# A nanobody against a Spirosoma SMI1/KNR4 family protein

The target, an SMI1/KNR4 family protein from Spirosoma: MISFDQNGNLTPYSLVRLKTTDVFKHFVTDFPQSTARPILYEHFLSYVNDLTHLLDQSIHQWLGGSFISSKVDPNDIDCVNLIVFNESLEQSIDSLIPYLLIGGSRDTYYVDGHLIAIYPSTDERYEAITLPSIDYWRAFLMKDRQDNPRGIIELIDAN

The starting nanobody, numbered sequentially like the target: QVKLEESGGGLVQAGGSLRLSCAASGRSISDLVMGWFRQTPGKERELVAAISRSGDITHYADSVKGRFTISRDNAKSTVYLQMNSLKPEDTAVYYCAAVDSESLIQYWGPGTQVTVSS

Modelled complex:
């Protein structure tokens, strides 16, 4: 069940689990007067395709920001990519520059993307790196600039 | 683990040049992807330039291509931003940033003000 509060923020204030087709319906099709949303969605699909090619793995994603709000014409999509850390990622890191830093993907894709490294739960870096990163980015995405709560999307058919 | 500190900011007339430096301490920067960001009041921080660990790959925002050059000196643990043909719209606080290639954790400096007068 998806709705927006009085500030335009997604409710419920949680990780709302949706398939990609449901994201298209709720945040593109259901905004028929938006000129920006169809374009942003198309660029987001290109972003995911290009990133997954570079990473050689499927990725798990959270979506946030004004695209996930009631704003008719948002400027970009906020995306956090949860990436399994492996040798392929380490070898690709220099090619990933546009994806590594907040704002780096905005010129090409209109996506404010970021990467979180996921280590196995048996690796000491899971508690040292993965869990704090998850906590930080979840908290970051689930508040607007006025510190009001908002829901975010967890994609359940991530590529 | 890494402390970043920017220097070289200041006031300059349009058309002028500045060189920013970012000194890193705590560890070698050879394993870090490095970048420069800027922020004006009321706006989100934006990427200006980034440079790979070896320096072989660079990335620039469209608004600064041809005018700004990022470089690094791993022996001195320092990253530079040469800013030429400055415009009033380049006025911002400039931040140095680093990304650990293994953890993907980001480190940020406190920023240095650049003001370009017309």
């Amino acid at each position: 069940m998806i709705s927006f509060d009085q500030n335009g923020n997604l409710t419920p204030y949680s990780l709302v689990r949706l398939k990609t087709t449901d994201v298209f319906k709720h945040f593109v099709t259901d905004f028929p007067q938006s000129t920006a949303r169809p374009i942003l969605y198309e660029h987001f699909l290109s972003y995911v395709n290009d990133l997954t090619h570079l990473l050689d793995q499927s990725i798990h994603q959270w979506l946030g920001g004004s695209f996930i709000s009631s704003k008719v014409d948002p400027n970009d999509i906020d995306c956090v990519n949860l990436i399994v850390f492996n040798e392929s990622l380490e070898q690709s890191i220099d090619s990933l520059i546009p994806y590594l830093l907040i704002g780096g993907s905005r010129d090409t894709y209109y996506v404010d993307g970021h990467l979180i490294a996921i280590y196995p739960s048996t690796d000491e870096r899971y508690e040292a790196i993965t869990l704090p990163s998850i906590d930080y980015w979840r908290a970051f995405l689930m508040k607007d600039r006025q510190d009001n709560p908002r829901g975010i999307i967890e994609l359940i058919d991530a590529n | 683990q890494v402390k970043l500190e920017e220097s070289g900011g200041g006031l300059v007339q349009a058309g002028g040049s500045l060189r920013l430096s970012c000194a890193a301490s705590g560890r070698s920067i050879s394993d870090l992807v490095m970048g420069w960001f800027r922020q004006t009041p009321g706006k989100e921080r934006e990427l200006v330039a980034a440079i790979s660990r070896s320096g072989d790959i660079t990335h620039y925002a469209d608004s600064v291509k041809g005018r700004f050059t990022i470089s690094r000196d791993n022996a001195k643990s320092t990253v530079y931003l040469q800013m030429n043909s400055l415009k009033p719209e380049d006025t911002a606080v400039y931040y140095c940033a680093a990304v650990d290639s293994e953890s993907l954790i980001q480190y940020w400096g406190p920023g240095t003000q650049v003001t370009v007068s017309s």

All structures here were modelled, and all binding outcomes were predicted from them rather than measured.

## Contacts across the CDR loops

The first variant was Arg53Ser/Glu102Asp/Ile105Lys/Gln106Leu. Binder Arg53 and Glu102 had formed salt bridges with target Asp94 and Arg125, Ile105 had grazed target Ile129, and Gln106 had hydrogen-bonded to target His114 and the Leu100 backbone. The changes severely compromised predicted affinity, and the starting design remained the incumbent. No reliable pose emerged, though lost polar contacts were a plausible cause.

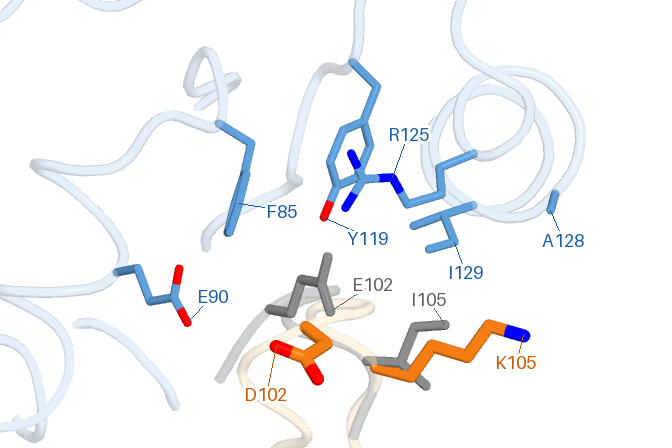
Glu102Asp and Ile105Lys, laid onto the earlier pose near target Arg125 and Ile129, with old side chains gray, new ones orange and target residues blue. The close-ups each come from a single predicted structure, whose polar contacts are dashed; a bond that most other predictions lack is treated as absent in the text.

Ile51Gln/Ile57Ser/Ser101His/Glu102Gln replaced residues that had brushed target Ile97, rested on Asp94, lain against Ile93 and paired with Arg125, respectively. This binder was predicted to underperform the incumbent. Its placement was uncertain, so no single change could be blamed.

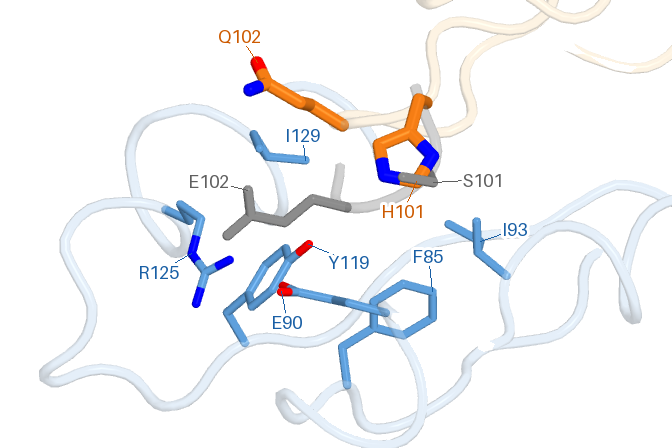
Glu102Gln and Ser101His near target Ile93, Tyr119 and Arg125.

In Val33Tyr/Ile51Leu/Ile57Thr/Leu104Asn, the old Val33 had touched target Ile97 and Leu100, while Leu104 had sat against target Ile93, Leu115 and Ala117. The combination seemed to diminish modelled affinity sharply, leaving no dependable pose. A polar amide probably suited that hydrophobic patch poorly.

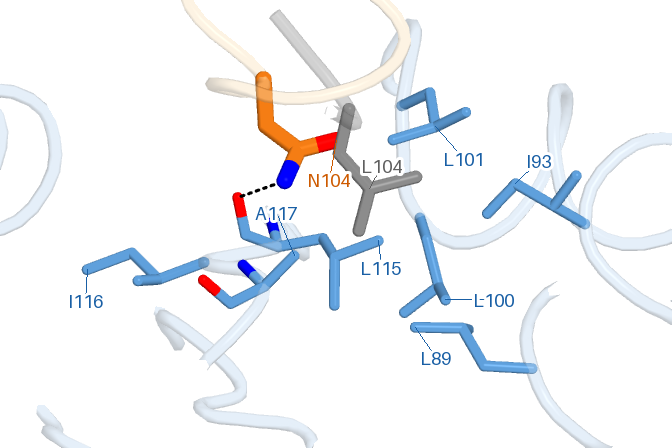
Leu104Asn near target Ile93, Leu115 and Ala117.

Ser28Thr/Val33Ser/Ser101Ala/Glu102Gly altered Ser28, which had no stable target contact, along with the residues facing target Ile97, Ile93 and Arg125. These changes strongly disfavored predicted binding. The complex could not be modelled with confidence, leaving the cause unresolved.

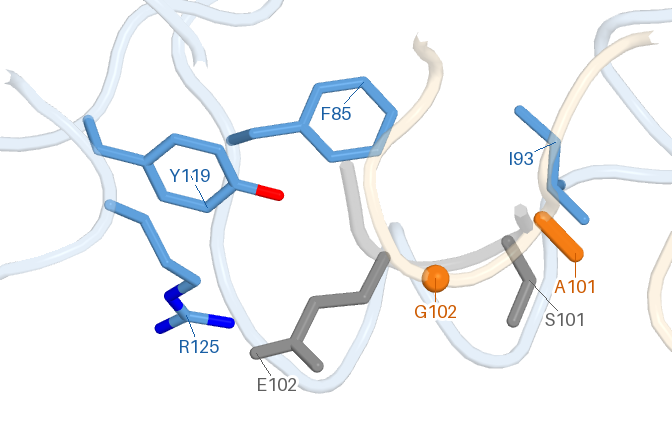
Glu102Gly and Ser101Ala near target Phe85, Ile93 and Arg125.

## CDR1 and the neighbouring loops

Ile29Phe changed a CDR1 residue with no lasting target contact. It boosted predicted affinity, and the variant became the incumbent. Phe29 made no steady contact either, but binder Gln106 left target His114 to lie against Ile102 and hydrogen-bond to its backbone. The effect was presumably indirect, perhaps through loop shape.

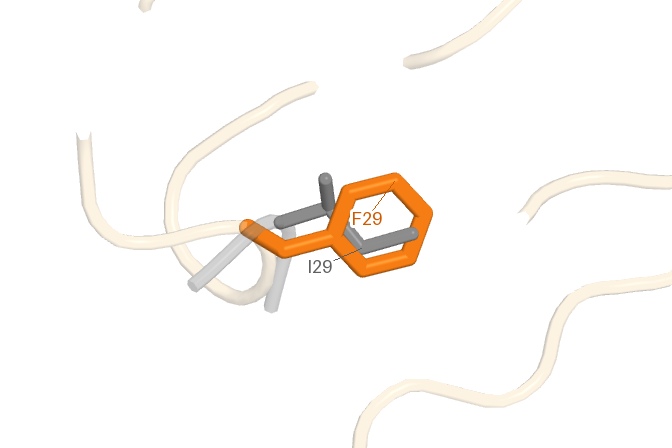
Ile29Phe, with no target residue close enough to draw.

Ser52Phe/Arg53Glu/Leu104Phe/Ile105Leu followed. Ser52 and Arg53 had met target Asp94, Leu104 now lay on target Phe85, Leu115 and Ala117, and Ile105 had skimmed target Ser133. The binder was predicted to fall far below the incumbent, without a credible pose. Placing glutamate beside Asp94 may have turned attraction into repulsion.

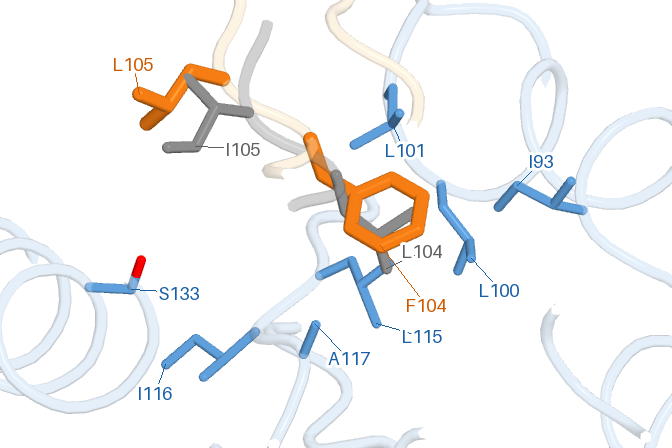
Leu104Phe and Ile105Leu near target Leu115, Ala117 and Ser133.

Val33Ala/Ser52Thr/Ile57Leu/Leu104Tyr changed contacts with target Ile97, Asp94 and the Leu115 patch. It appeared to reduce computed affinity greatly. No pose was settled, although alanine offers less packing surface than valine, and tyrosine demands more room than leucine.

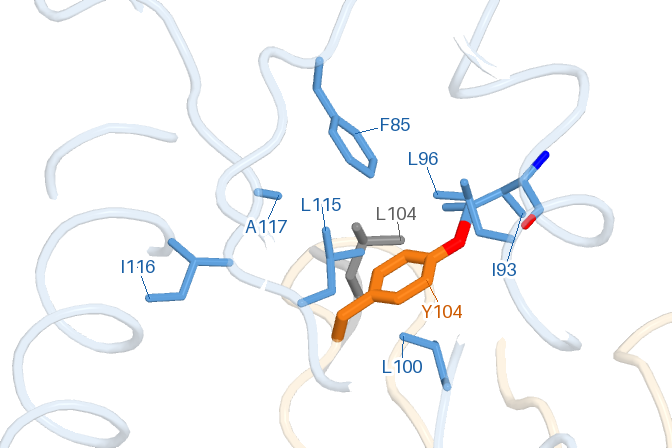
Leu104Tyr near target Phe85, Leu115 and Ala117.

## The Leu115 patch and the Asp94 helix

Leu104Val changed only the leucine resting on target Phe85, Leu115 and Ala117. It strongly disfavored predicted binding, and the model found no convincing placement. Valine is hydrophobic but shorter and branched nearer the backbone. Together with the asparagine and aromatic variants, this suggested a need for leucine's shape as well as its chemistry.

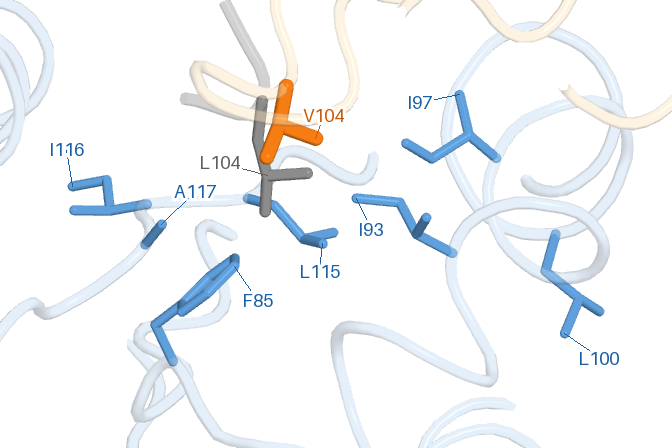
Leu104Val near target Phe85, Leu115 and Ala117.

Arg53Ser, now alone, removed a residue that had packed against target Ile93, hydrogen-bonded to the Glu90 backbone and formed a salt bridge with Asp94. Predicted affinity was badly compromised, with no reliable pose. Serine presumably lacked both the reach and the charge, and this change could by itself have explained the first variant's result.

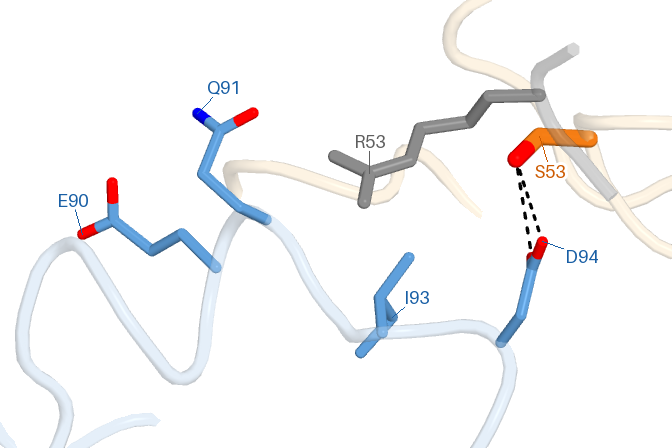
Arg53Ser near target Glu90, Ile93 and Asp94.

Arg53Gly/Ile57Tyr/Ser101Thr/Glu102Gly replaced residues facing target Asp94, Ile93 and Arg125. This binder was expected to trail the incumbent by a wide margin. Its pose was undetermined, but losing the arginine was again a likely contributor.

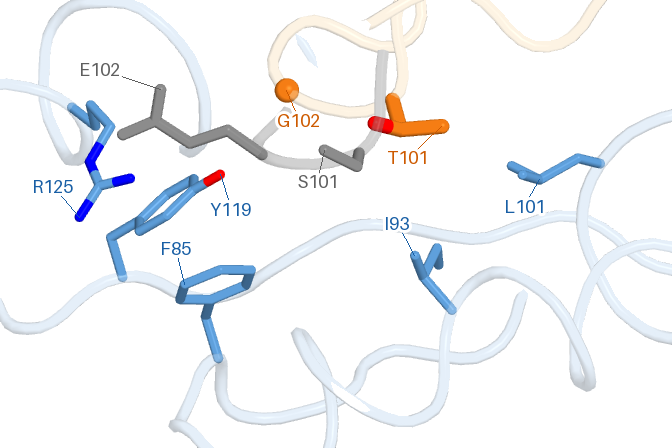
Glu102Gly and Ser101Thr near target Ile93, Tyr119 and Arg125.

## CDR3 and its surroundings

Gln106Met replaced a glutamine that had touched target Leu101 and Ile102 and hydrogen-bonded to the latter's backbone. It seemed to leave predicted affinity intact, and the incumbent stayed. Methionine kept the packing without the hydrogen bond, while binder Leu104 gained contact with target Ile93. Nonpolar contact was apparently enough here.

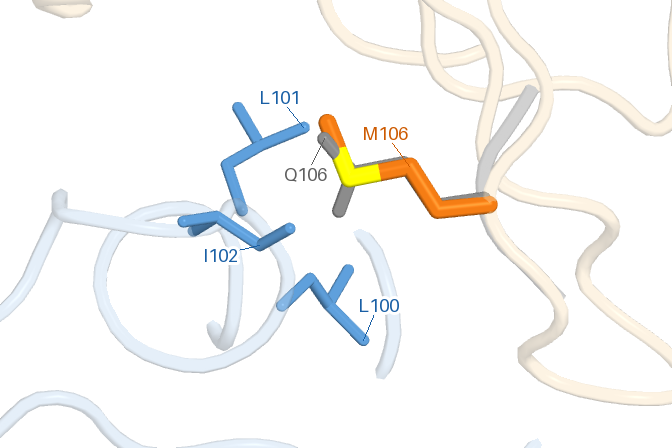
Gln106Met near target Leu101 and Ile102.

Ser28Thr/Asp31Arg/Glu102Gly/Gln106Met combined that change with others at two CDR1 positions lacking stable contacts and at Glu102, which had paired with target Arg125 and hydrogen-bonded through its backbone to Tyr119. The set favored predicted binding and became the incumbent.

Gly102 gave up the salt bridge but kept the backbone bond, which needs no side chain. Met106 lay on target Ile102, while Thr28 and Arg31 made no steady contact. Binder Arg53 now bonded to the target Gln91 backbone, Leu104 reached target Ile93, and Ile57 left target Asp94. No single change could be credited, but the Arg125 salt bridge was evidently dispensable in this setting.

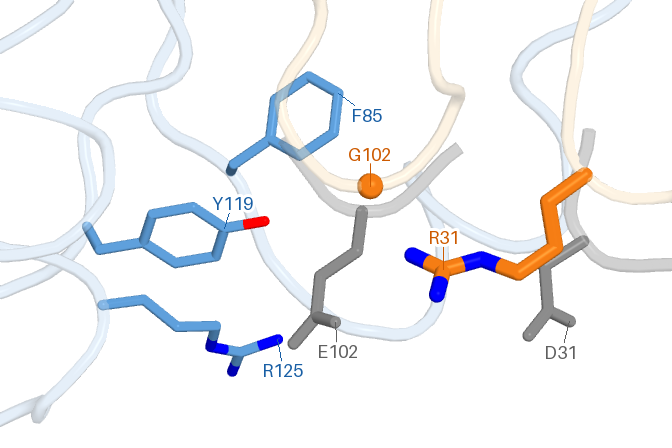
Glu102Gly and Asp31Arg, with target Phe85, Tyr119 and Arg125.

Ser101Arg replaced the small residue lying against target Ile93. It drastically compromised predicted affinity, and no trustworthy pose remained. A long, charged side chain may have been hard to accommodate there. The earlier histidine, alanine and threonine variants had also lost ground, though always with other changes.

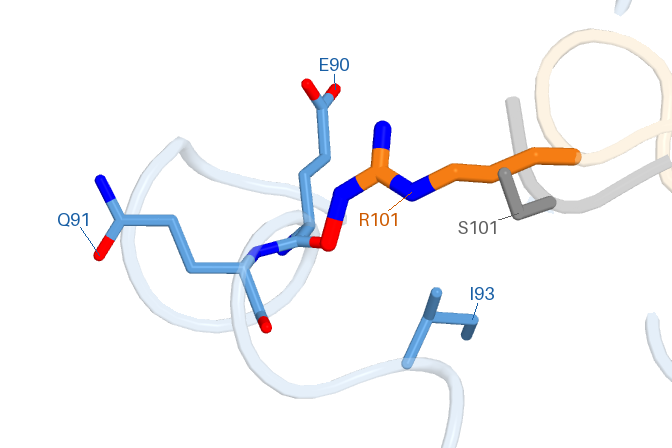
Ser101Arg near target Glu90, Gln91 and Ile93.

## CDR2 and the base of CDR3

In Gly35Ala/Ser52Asn/Arg53Tyr/Leu104Tyr, Gly35 had grazed target Ile102 and Ser52 had brushed target Asp94 and Ile97, while Arg53 and Leu104 had held the Asp94 salt bridge and the hydrophobic patch. The binder was predicted to underperform the incumbent badly.

The pose shifted. Ala35 packed against target Ile102, Asn52 hydrogen-bonded to Asp94, and Tyr53 lay on Ile93 and Asp94 without a salt bridge. Tyr104 missed target Ala117, and binder Ser101 and Gly102 lost their contacts with target Ile93 and Tyr119. The new contacts apparently could not compensate for a displaced CDR3.

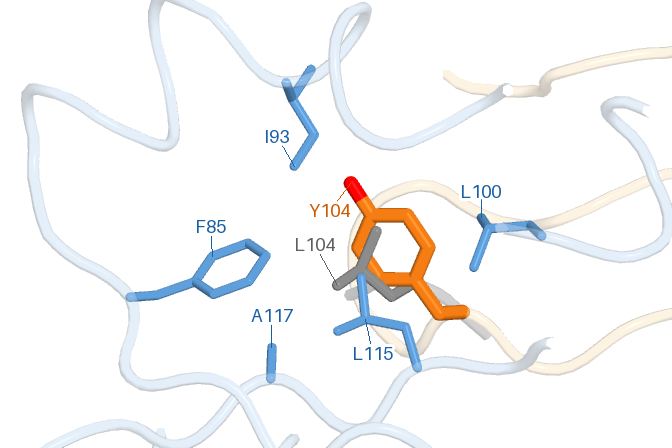
Leu104Tyr near target Phe85, Ile93 and Leu115.

Ser52Gly/Arg53Phe/Gly102Ser/Ile105Met altered the same CDR2 pair, the glycine bonded to target Tyr119, and the isoleucine skimming target Ser133. It seemed to diminish predicted affinity. Phe53 touched target Ile93 and Asp94 but could supply neither charge nor a side-chain hydrogen bond, and Ser102 lost the bond to Tyr119. Those losses probably outweighed new packing by Met105 on target Tyr136 and Ile57 on target Asp94.

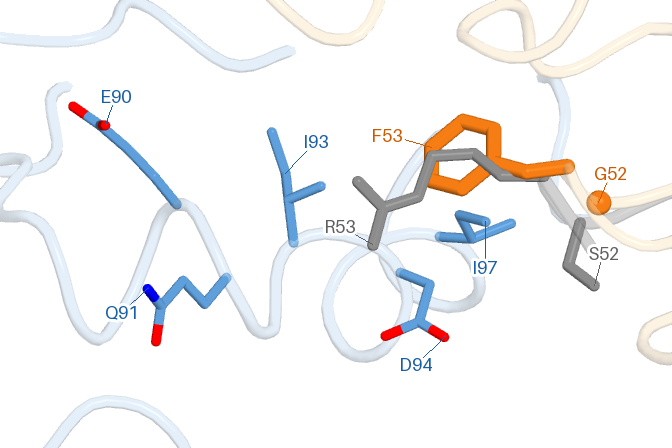
Arg53Phe and Ser52Gly near target Ile93, Asp94 and Ile97.

Ala97Ile enlarged a residue that had only just reached target Ile102. The change disfavored predicted binding. The new isoleucine packed against target Leu101, and binder Val33, Ile57 and Asp62 gained contacts with target Leu100, Asp94 and Asp107, respectively. These contacts did not explain the decline.

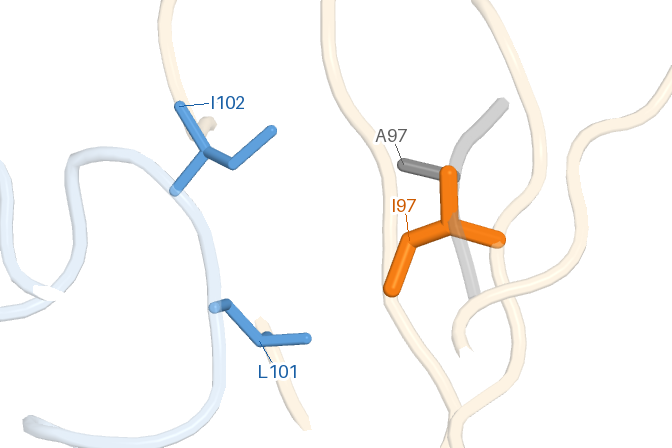
Ala97Ile near target Leu101 and Ile102.

Ala97Phe/Ala98Tyr/Gly102Pro/Leu104Tyr replaced both alanines bordering target Ile102, the glycine bonded to Tyr119 and the leucine on the hydrophobic patch. It greatly compromised predicted affinity. Tyr104 still covered the patch, but Phe97 and Tyr98 made no stable target contact. Pro102, which lacks a backbone NH, lay on target Ile129 without the Tyr119 bond. Binder Phe37 lost target Leu101 and Ile102, and Arg53 lost its bond to target Gln91, suggesting that the added bulk disturbed the fit.

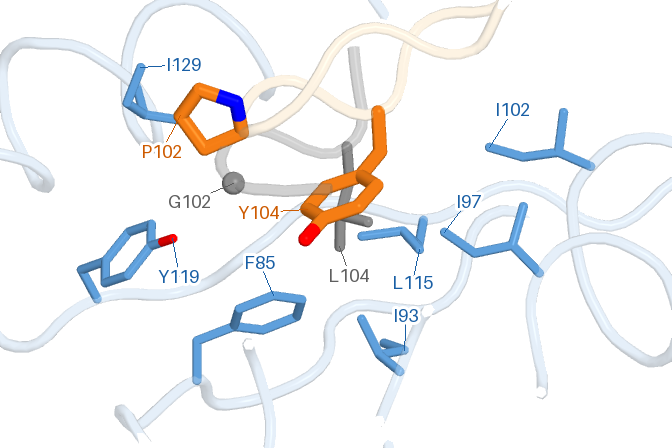
Leu104Tyr and Gly102Pro near target Phe85, Leu115, Tyr119 and Ile129.

Ser52Tyr changed a residue in light contact with target Asp94 and Ile97. The binder was predicted to fall far short of the incumbent and had no dependable pose. The ring may have crowded the target helix beside binder Arg53. The other replacements here, large or small, had come with additional changes and offered no separate test.

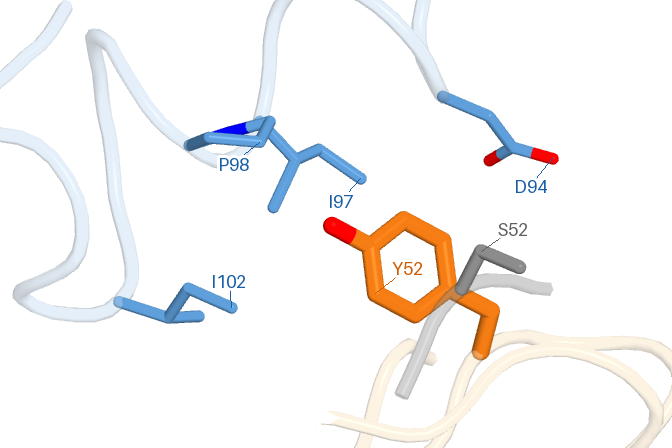
Ser52Tyr near target Asp94, Ile97 and Pro98.

## The interface as a whole

The best design carried Ser28Thr/Ile29Phe/Asp31Arg/Glu102Gly/Gln106Met. It was predicted to bind far better than the start, with moderate confidence in its modelled interface.

Its sequence: QVKLEESGGGLVQAGGSLRLSCAASGRTFSRLVMGWFRQTPGKERELVAAISRSGDITHYADSVKGRFTISRDNAKSTVYLQMNSLKPEDTAVYYCAAVDSGSLIMYWGPGTQVTVSS

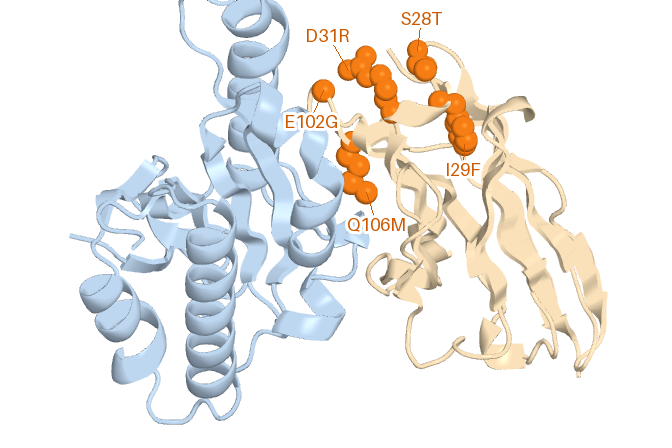
The final complex, with the target pale blue, the binder pale orange and side chains differing from the start shown as orange spheres.

The predictions favored two anchors on the binder. Position 53 called for arginine, long enough to lie along target Ile93 and charged to pair with Asp94. Position 104 called for leucine, fitted against target Phe85, Ile93, Leu115 and Ala117.

Around them, binder Val33, Phe37, Leu47, Val99 and Met106 gathered on target Ile102, although glutamine served about equally at 106. Binder Gly102 supplied a backbone hydrogen bond to target Tyr119. Binder Glu44 and His59 made polar contacts with target Arg106 and Asp107, respectively, but were never varied. Away from direct contact, phenylalanine was favored over isoleucine at binder position 29.

The predictions argued against replacing either anchor, even with a similar residue such as valine at 104, and against bulky side chains at binder positions 52, 97 and 101, where serine, alanine and serine fared best.